A binder at this site had to reconcile two kinds of chemistry: a largely helical surface where exposed methionine, leucine and phenylalanine lie among charged arginines and glutamates, with a partly polar loop alongside. The target was RHTO0S24e01266g1_1, from the yeast Rhodotorula toruloides, and the binder was a nanobody. All structures and binding outcomes here came from computation, not measurement.

Target sequence: MSASQQHQNPWTEQPKSLDDLKTYLVVVPDVPESKRMEVRSQHLEEARPAFANGWFIEAGATFADDSRTTMTGSYLLMRGESPEQIKARLSKDIYSEGGAWDVPNAQITPVFRAKH

Starting nanobody: QVQLVESGGGLVQAGGSLRLSCAASGIVSSIDEMGWYRQAPGKERELVAGIMFLGGQLYYADSVKGRFTISRDNAKNTVYLQMNSLKPEDTAVYYCAAIVLRLLINVYWGQGTQVTVSS

A model of the two together, with the target as the first chain:
Amino acid sequence: MSASQQHQNPWTEQPKSLDDLKTYLVVVPDVPESKRMEVRSQHLEEARPAFANGWFIEAGATFADDSRTTMTGSYLLMRGESPEQIKARLSKDIYSEGGAWDVPNAQITPVFRAKH
Amino acid sequence: QVQLVESGGGLVQAGGSLRLSCAASGIVSSIDEMGWYRQAPGKERELVAGIMFLGGQLYYADSVKGRFTISRDNAKNTVYLQMNSLKPEDTAVYYCAAIVLRLLINVYWGQGTQVTVSS
């Protein structure tokens, strides 16, 4: 069975209260021989509710260098209850279940956003 | 805001070739990536080939490397899939997709074009 047949989008759940969530900077590297490109369209479609429900504030790819030809992972500015809860939810993302993200090696740092 | 129209599918003998086209219209300047996917009956849609517009990087599924070539005509906002050495297992509906990242994340899909490879 493919990952998409057993996969459920983890981002469709609405948080009970955004005010109760904390903000984190997440850098999640890809596994070797990442299947990122194979699942990327599904990941991007599933990210829409992640943004709409407030889980993601900002997201993008990281690259090996300034030529920007080799994606190496993702960064996320996101909300969660704790680093442990964030890792659990990231592990359900199609990028994790589909062989792209190395969630155990994600760096998850609490942050304060300066905004105007 | 982006419309995709595929063409070029059909029936072909094993070992033959087909060239698929995907014409993009609408707000095409916002497109960051385009690619081809396919879905055979009872199977999940899978990536065939893609192109990232920034840097021009091309991607291919292992099953089609060396046989299929993706290319882009920027002047016509069109991507092509040249399919050579076709096999019966290439039989599927082929879909074009366009990915927009810079405003609101969206993935746009074409209607699909049938490719049937007879042995």
């Amino acid at each position: 069975m493919s990952a998409s047949q057993q996969h459920q989008n983890p981002w469709t759940e609405q948080p009970k209260s955004l005010d109760d969530l904390k903000t984190y900077l997440v850098v999640v590297p890809d596994v070797p021989e990442s299947k990122r490109m194979e699942v990327r369209s599904q990941h991007l479609e599933e990210a829409r509710p992640a943004f709409a429900n407030g889980w993601f504030i900002e997201a993008g790819a990281t690259f090996a260098d300034d030529s920007r030809t080799t994606m190496t992972g993702s960064y996320l500015l996101m909300r969660g209850e704790s680093p442990e809860q964030i890792k659990a939810r990231l592990s359900k993302d199609i990028y994790s279940e589909g062989g792209a993200w190395d969630v155990p090696n994600a760096q998850i740092t609490p942050v304060f956003r300066a905004k105007h | 805001q982006v419309q995709l129209v595929e063409s070029g599918g059909g029936l072909v003998q094993a070992g033959g070739s087909l060239r698929l086209s995907c014409a993009a219209s609408g707000i095409v300047s916002s497109i960051d990536e385009m690619g081809w996917y396919r879905q055979a009956p009872g199977k999940e849609r899978e990536l065939v080939a893609g192109i990232m517009f920034l840097g021009g990087q091309l991607y291919y599924a292992d099953s089609v490397k060396g046989r299929f070539t993706i290319s882009r005509d920027n002047a016509k906002n069109t991507v092509y899939l040249q399919m050579n050495s076709l096999k019966p297992e290439d039989t599927a509906v082929y879909y074009c997709a366009a990915i927009v990242l810079r405003l609101l994340i969206n993935v746009y899909w074409g209607q699909g074009t049938q490719v049937t490879v007879s042995s």

Numbering runs sequentially along each chain, without an antibody scheme. At the start, the nanobody's CDR3 lay against target L44, E45, R48 and F51, while CDR2 reached target M37, T69 and M71. In CDR1, E33 formed a salt bridge with target R40, and framework residues met target M37, E38, S41, E45 and the N-terminus. Every substitution below was made in the nanobody.

## Candidate 1: L54I/G55S/L103E

With L54I/G55S in CDR2 and L103E in CDR3, the nanobody was predicted to bind more tightly than the starting design. G55 had made no lasting contact, whereas serine hydrogen-bonded to the backbone of target R68 and packed against T69. I54 and E103 had no persistent partners. The new hydrogen bond was a plausible cause, though no substitution was tested alone. All three were kept in what became the current lead.

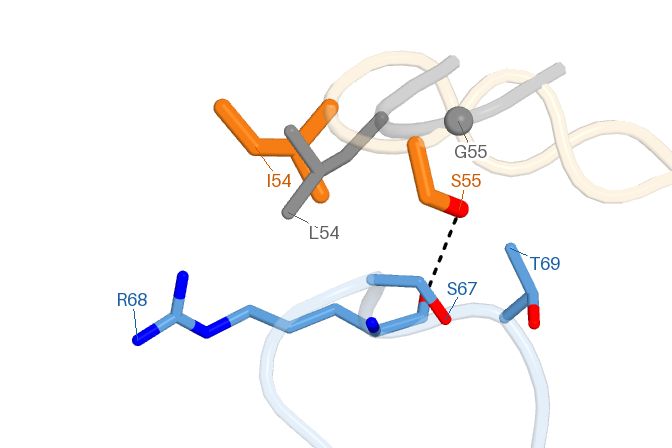
G55S and L54I beside target S67, R68 and T69, with old side chains in gray, new ones in orange and target residues in blue. Each close-up shows one of several predicted models, with close polar atoms joined by dashes; a bond that most other predictions lack is treated as absent in the text.

## Candidate 2: Y59F

Y59F, in CDR2, left predicted binding essentially unchanged. Phenylalanine rested against target M37 as tyrosine had, suggesting that the hydroxyl added little beside this nonpolar side chain. The current lead retained Y59.

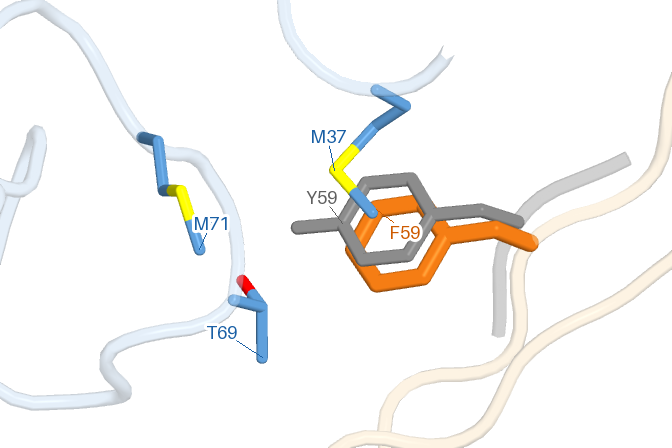
Y59F with target M37, T69 and M71.

## Candidate 3: V107S

The CDR3 substitution V107S was predicted to bind far more weakly and was dropped. Valine had packed against target E45, and with serine no reliable complex emerged. Even a glutamate offers nonpolar carbons along its stem, which a small polar residue probably covered poorly.

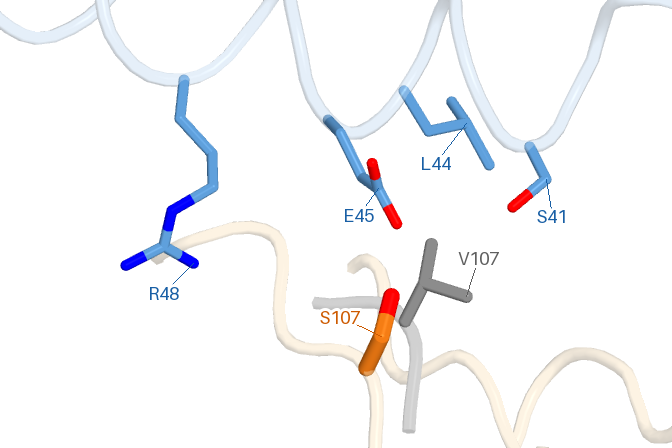
V107S with target S41, L44, E45 and R48.

## Candidate 4: I31L/Q57N/N106R

I31L/Q57N/N106R, spanning all three CDRs, was predicted to bind more weakly than the current lead, which stayed in place. Position 31 remained off the interface. N57 kept the packing on target T69 and added a hydrogen bond to its backbone, but the binder's S55 lost its bond to target R68. Arginine at 106 replaced a hydrogen bond to target R48 with a nearby like charge. Either repulsion or the disturbed loop contact could have contributed.

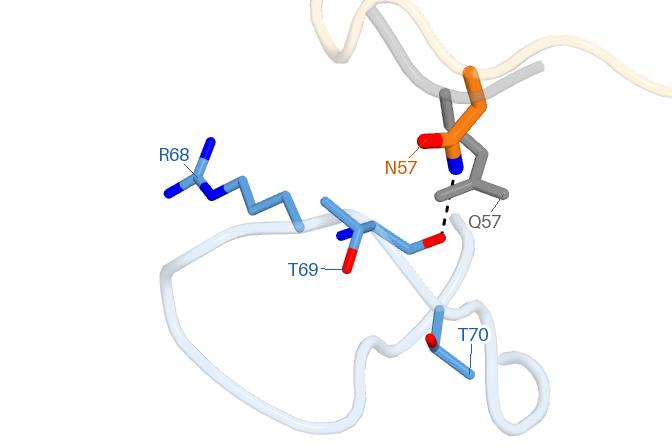
Q57N with target R68, T69 and T70.

## Candidate 5: N106E

N106E alone gave much weaker predicted binding and was discarded. Asparagine had hydrogen-bonded to target R48, so a glutamate might have been expected to form a salt bridge. Instead, the nanobody could not be placed with confidence. The contacts did not explain this, but an opposite charge was evidently not enough.

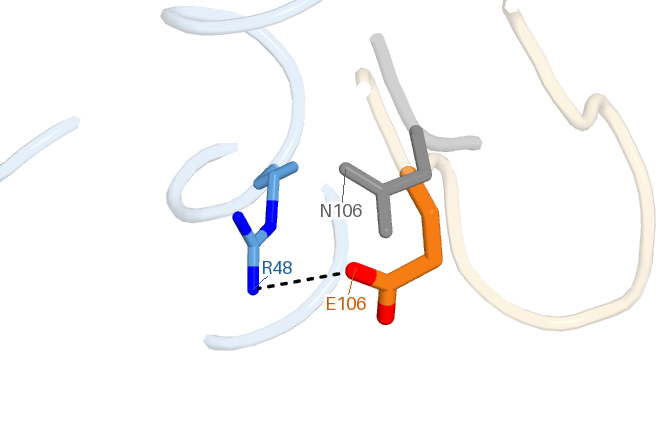
N106E beside target R48.

## Candidate 6: Y59N/I99V/V107F

Combining Y59N with the CDR3 substitutions I99V/V107F produced a candidate predicted to bind far more weakly, and it was set aside. The original residues had packed on target M37, L44 and E45, respectively. Here a ring became a polar amide, one side chain shrank and another grew. With no dependable model of the complex, their effects could not be separated.

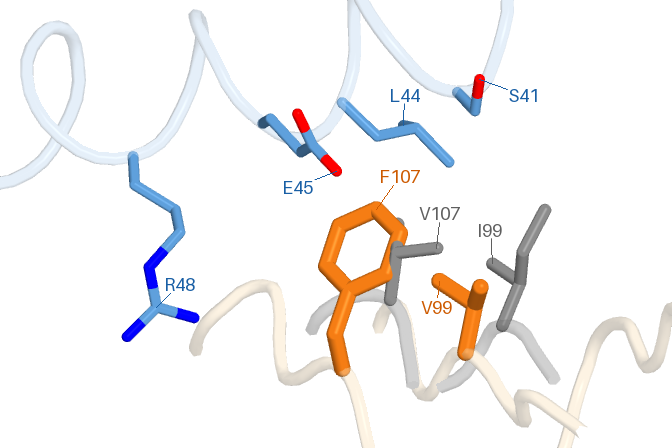
V107F and I99V with target S41, L44, E45 and R48.

## Candidate 7: Y59L/I99L/I105R

Predicted binding was also much weaker for Y59L/I99L/I105R, which was not kept. Its binding arrangement was uncertain. In the current lead, I105 of CDR3 covered target L44 and F51 while its backbone hydrogen-bonded to R48. Arginine would bring a positive charge to that oily patch, close to another arginine, although the accompanying changes against target M37 and L44 could also have mattered.

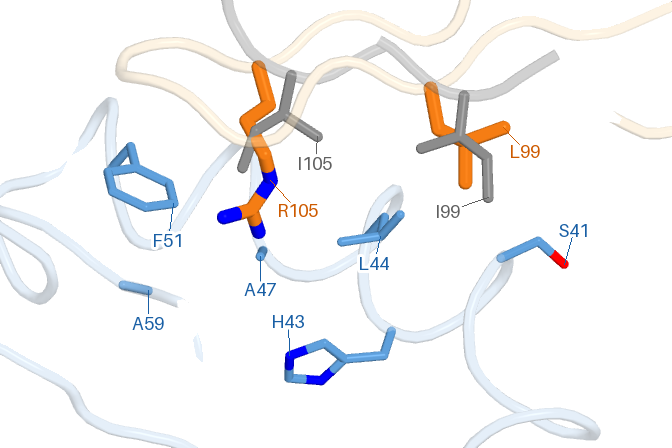
I105R and I99L with target S41, H43, L44, A47, F51 and A59.

## Candidate 8: I99F/N106Q/V107Y

I99F/N106Q/V107Y was predicted to bind far more weakly, leaving the current lead unchanged. All three substitutions enlarged CDR3 residues that had met target L44, R48 and E45 along one helix. Crowding was a reasonable guess, but there was no trustworthy structure to check it against.

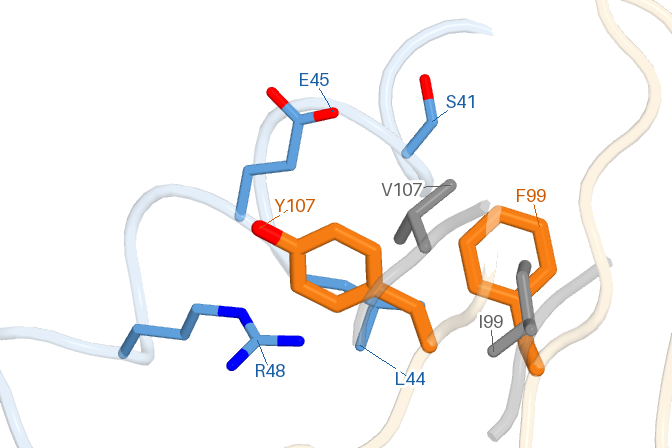
V107Y and I99F with target S41, L44, E45 and R48.

## Candidate 9: I99T

On its own, I99T led to much weaker predicted binding and was rejected. Threonine still touched target L44 and shares isoleucine's branch at the beta carbon, but it is smaller and carries a hydroxyl. The exposed leucine seemed to need a fuller nonpolar partner.

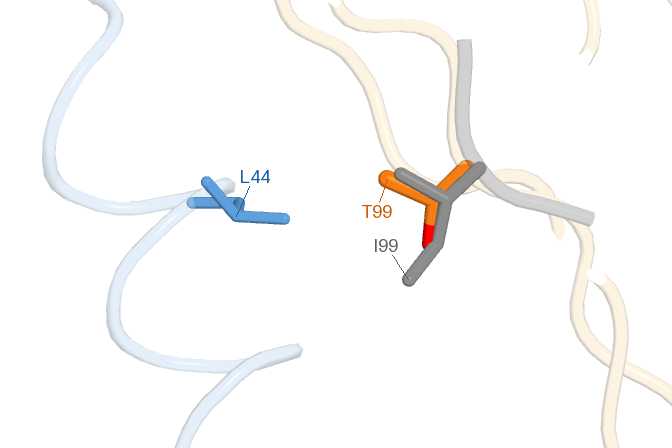
I99T beside target L44.

## Candidate 10: Y59L

The Y59L candidate was predicted to bind more weakly and went no further. Leucine maintained contact with target M37, yet the binder's S55 lost its hydrogen bond to target R68, and its Q57 came away from T69. The aromatic ring may have helped seat the rest of CDR2 against the target loop.

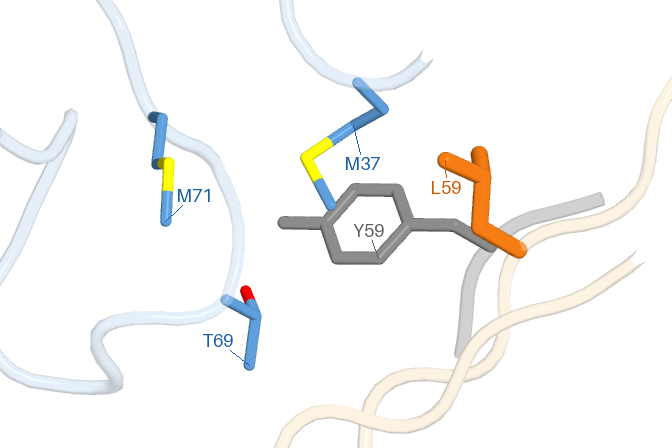
Y59L with target M37, T69 and M71.

## Candidate 11: Y59S

Y59S likewise gave weaker predicted binding, so tyrosine stayed. Serine still reached target M37 but offered little surface to the methionine. The hydrogen bond from framework E44 to target S4 also disappeared, perhaps reflecting a shift in how the nanobody sat.

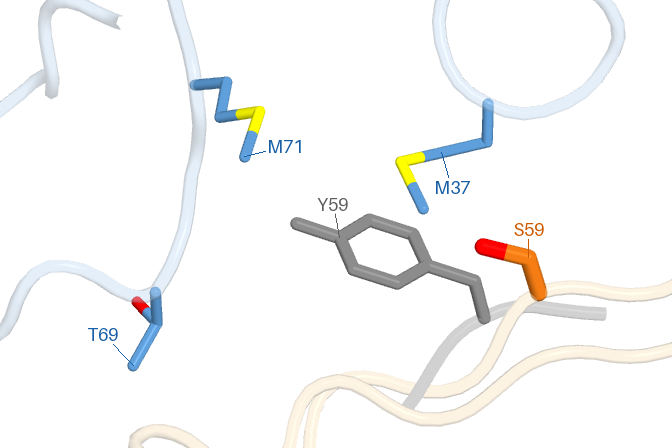
Y59S with target M37, T69 and M71.

## Candidate 12: M52L

With M52L in CDR2, the nanobody was predicted to bind more tightly. Methionine had touched target F63 and M71, while leucine packed only on M71, so the gain did not come from reaching more residues. A less flexible hydrophobic side chain may have fitted at a lower entropic cost. This candidate became the current lead, carrying L52 along with I54, S55 and E103.

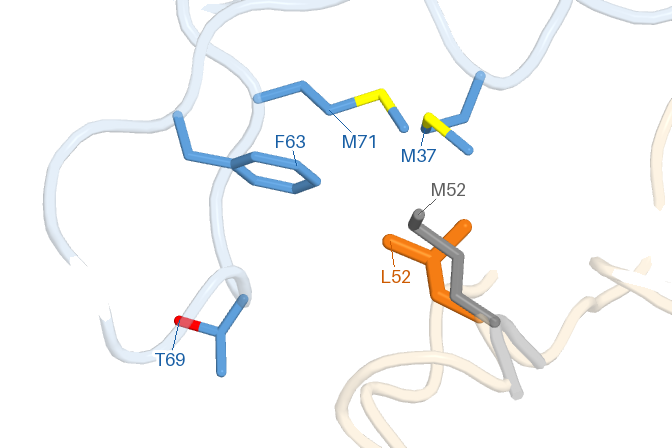
M52L with target M37, F63, T69 and M71.

## Candidate 13: Y59S

Made again, now alongside L52, Y59S was predicted to bind far more weakly than the current lead and was dropped. Serine remained against target M37, and the binder's L52 even gained contact with target F63. The contacts did not account for the size of the decline, though it fitted a preference for a ring at 59.

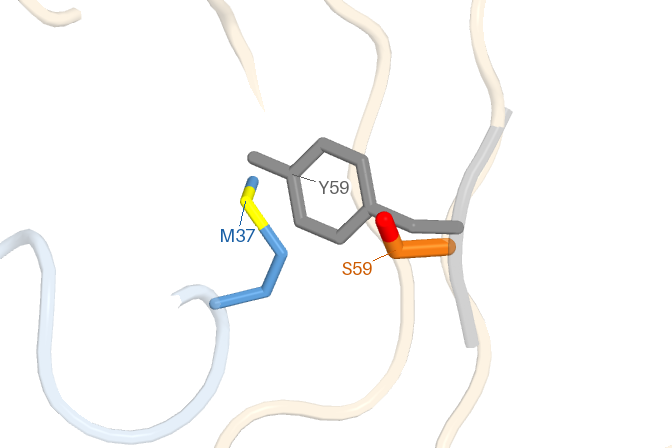
Y59S beside target M37.

## Candidate 14: S55R/Y59F/V107T

For S55R/Y59F/V107T, predicted binding was much weaker, and none of the three was adopted. No convincing complex was obtained. S55 had bonded to the backbone of target R68 and packed on R68 and T69, where an arginine would add bulk and like charge. V107T put a hydroxyl where valine had packed on target S41 and E45. Since Y59F had been neutral earlier, these two were the likelier causes.

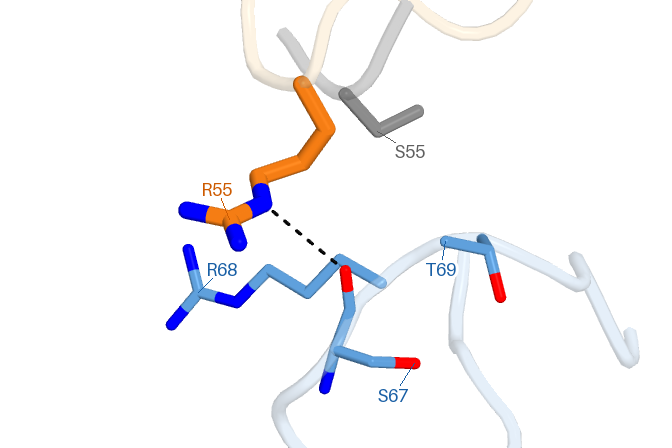
S55R with target S67, R68 and T69.

## Candidate 15: L52R

L52R was predicted to bind far more weakly, and leucine was retained. Leucine had lain against target M71, while the arginine variant had no well-defined placement. Methionine and leucine had both suited this nonpolar patch, where a charged group would probably be costly to bury.

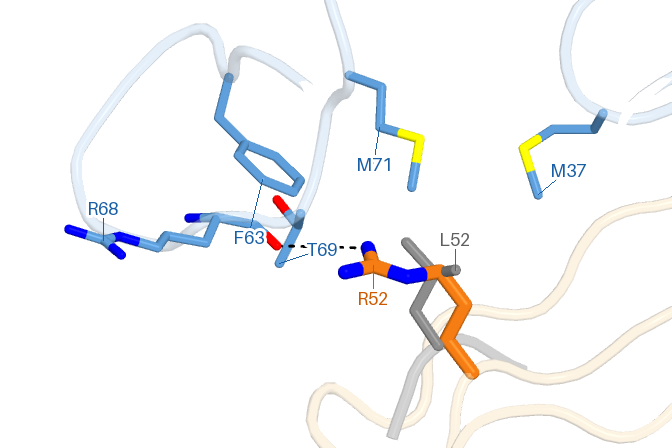
L52R with target M37, F63, R68, T69 and M71.

## Candidate 16: Y59A

Trimming the side chain with Y59A gave much weaker predicted binding, and the current lead stood. Alanine still contacted target M37, but the binder's S55 stopped packing on target R68. A methyl group presumably replaced too little of the ring's surface.

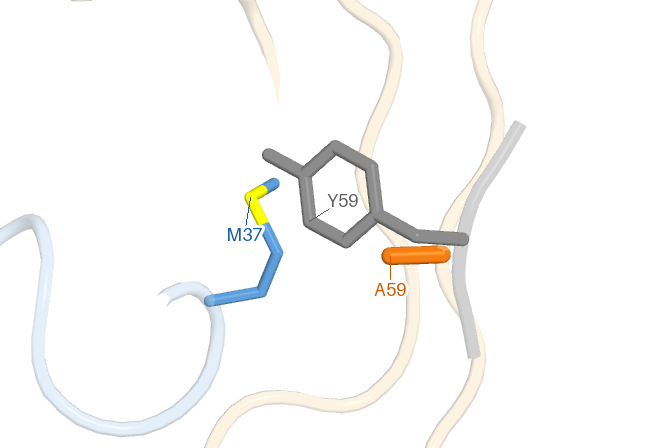
Y59A beside target M37.

## Candidate 17: Y59I

Y59I, too, was predicted to bind far more weakly and was discarded. Isoleucine touched target M37, but packing was lost across CDR2: L52 with target M71, S55 with R68, and Q57 with T69. As with leucine, hydrophobicity alone seemed unable to replace a flat aromatic ring.

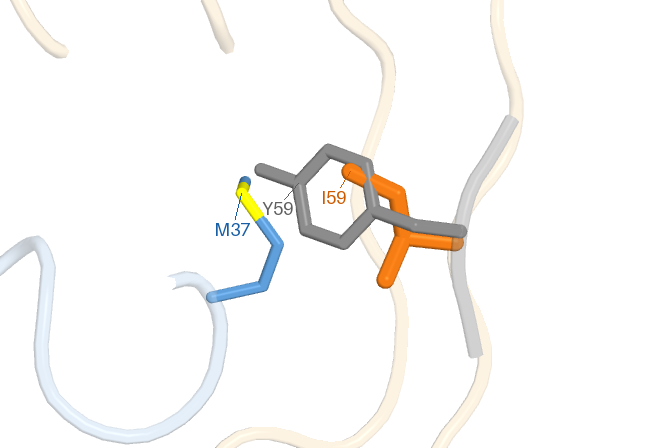
Y59I beside target M37.

## Candidate 18: Y59L/I99L/N106G

The combination Y59L/I99L/N106G was predicted to bind much more weakly and was not carried forward. L59 stayed on target M37, and L99 reached R40 as well as L44, but the binder's E33 lost its packing on R40. Its Q57 gained a hydrogen bond to the backbone of target T69. Position 106 only grazed target R48, before and after. Y59L had already been unfavorable alone, and the shares of the other two remained unknown.

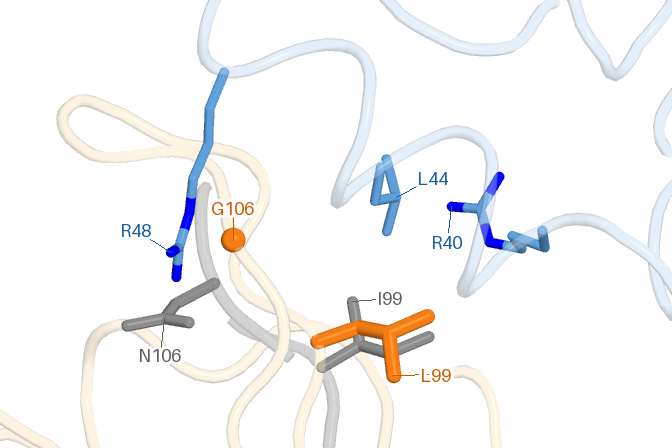
I99L and N106G with target R40, L44 and R48.

## Candidate 19: V107L

V107L resulted in far weaker predicted binding, so valine remained. Leucine still packed on target S41 and E45, but framework W109 lost contact with S41, and framework E44 lost its hydrogen bond to target S4. The longer side chain may have nudged the framework away. Together with V107S, this suggested that both size and nonpolar character mattered.

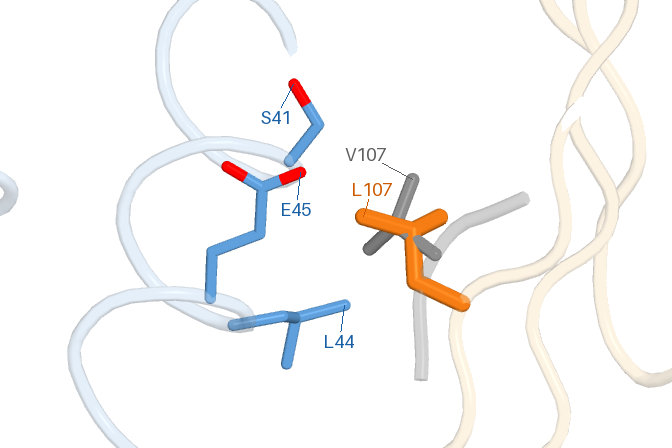
V107L with target S41, L44 and E45.

## The resulting design

The best design overall was candidate 12, carrying M52L/L54I/G55S/L103E. It was predicted to bind far more tightly than the starting nanobody, although its modelled interface was only moderately confident.

Final nanobody: QVQLVESGGGLVQAGGSLRLSCAASGIVSSIDEMGWYRQAPGKERELVAGILFISGQLYYADSVKGRFTISRDNAKNTVYLQMNSLKPEDTAVYYCAAIVLRELINVYWGQGTQVTVSS

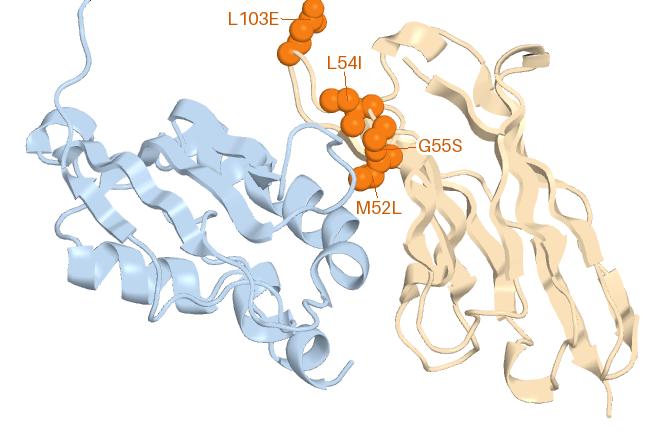
The whole final complex, with the target in pale blue, the binder in pale orange and side chains that differ from the start as orange spheres.

## What the predictions favored

On the target helix, the predictions favored nonpolar cover for L44 and F51, supplied by binder I99, L101 and I105, and a compact valine at 107 against target S41 and E45. Target M37 was best served by an aromatic residue at binder position 59, and target M71 by leucine at 52. Serine at 55 bonded to the backbone of target R68, though its benefit was never isolated. Binder E33 paired with target R40, and framework Y37, E44, L47 and W109 completed the interface, but none of these was varied.

The predictions disfavored removing the ring at 59, arginine at 52, threonine at 99, serine or leucine at 107, and glutamate at 106 despite the neighboring target R48. Arginine at 55, 105 or 106 appeared only in combinations, all predicted to bind more weakly. Keeping a contact was often insufficient: the favored side chains were generally those that also left the surrounding interface in place.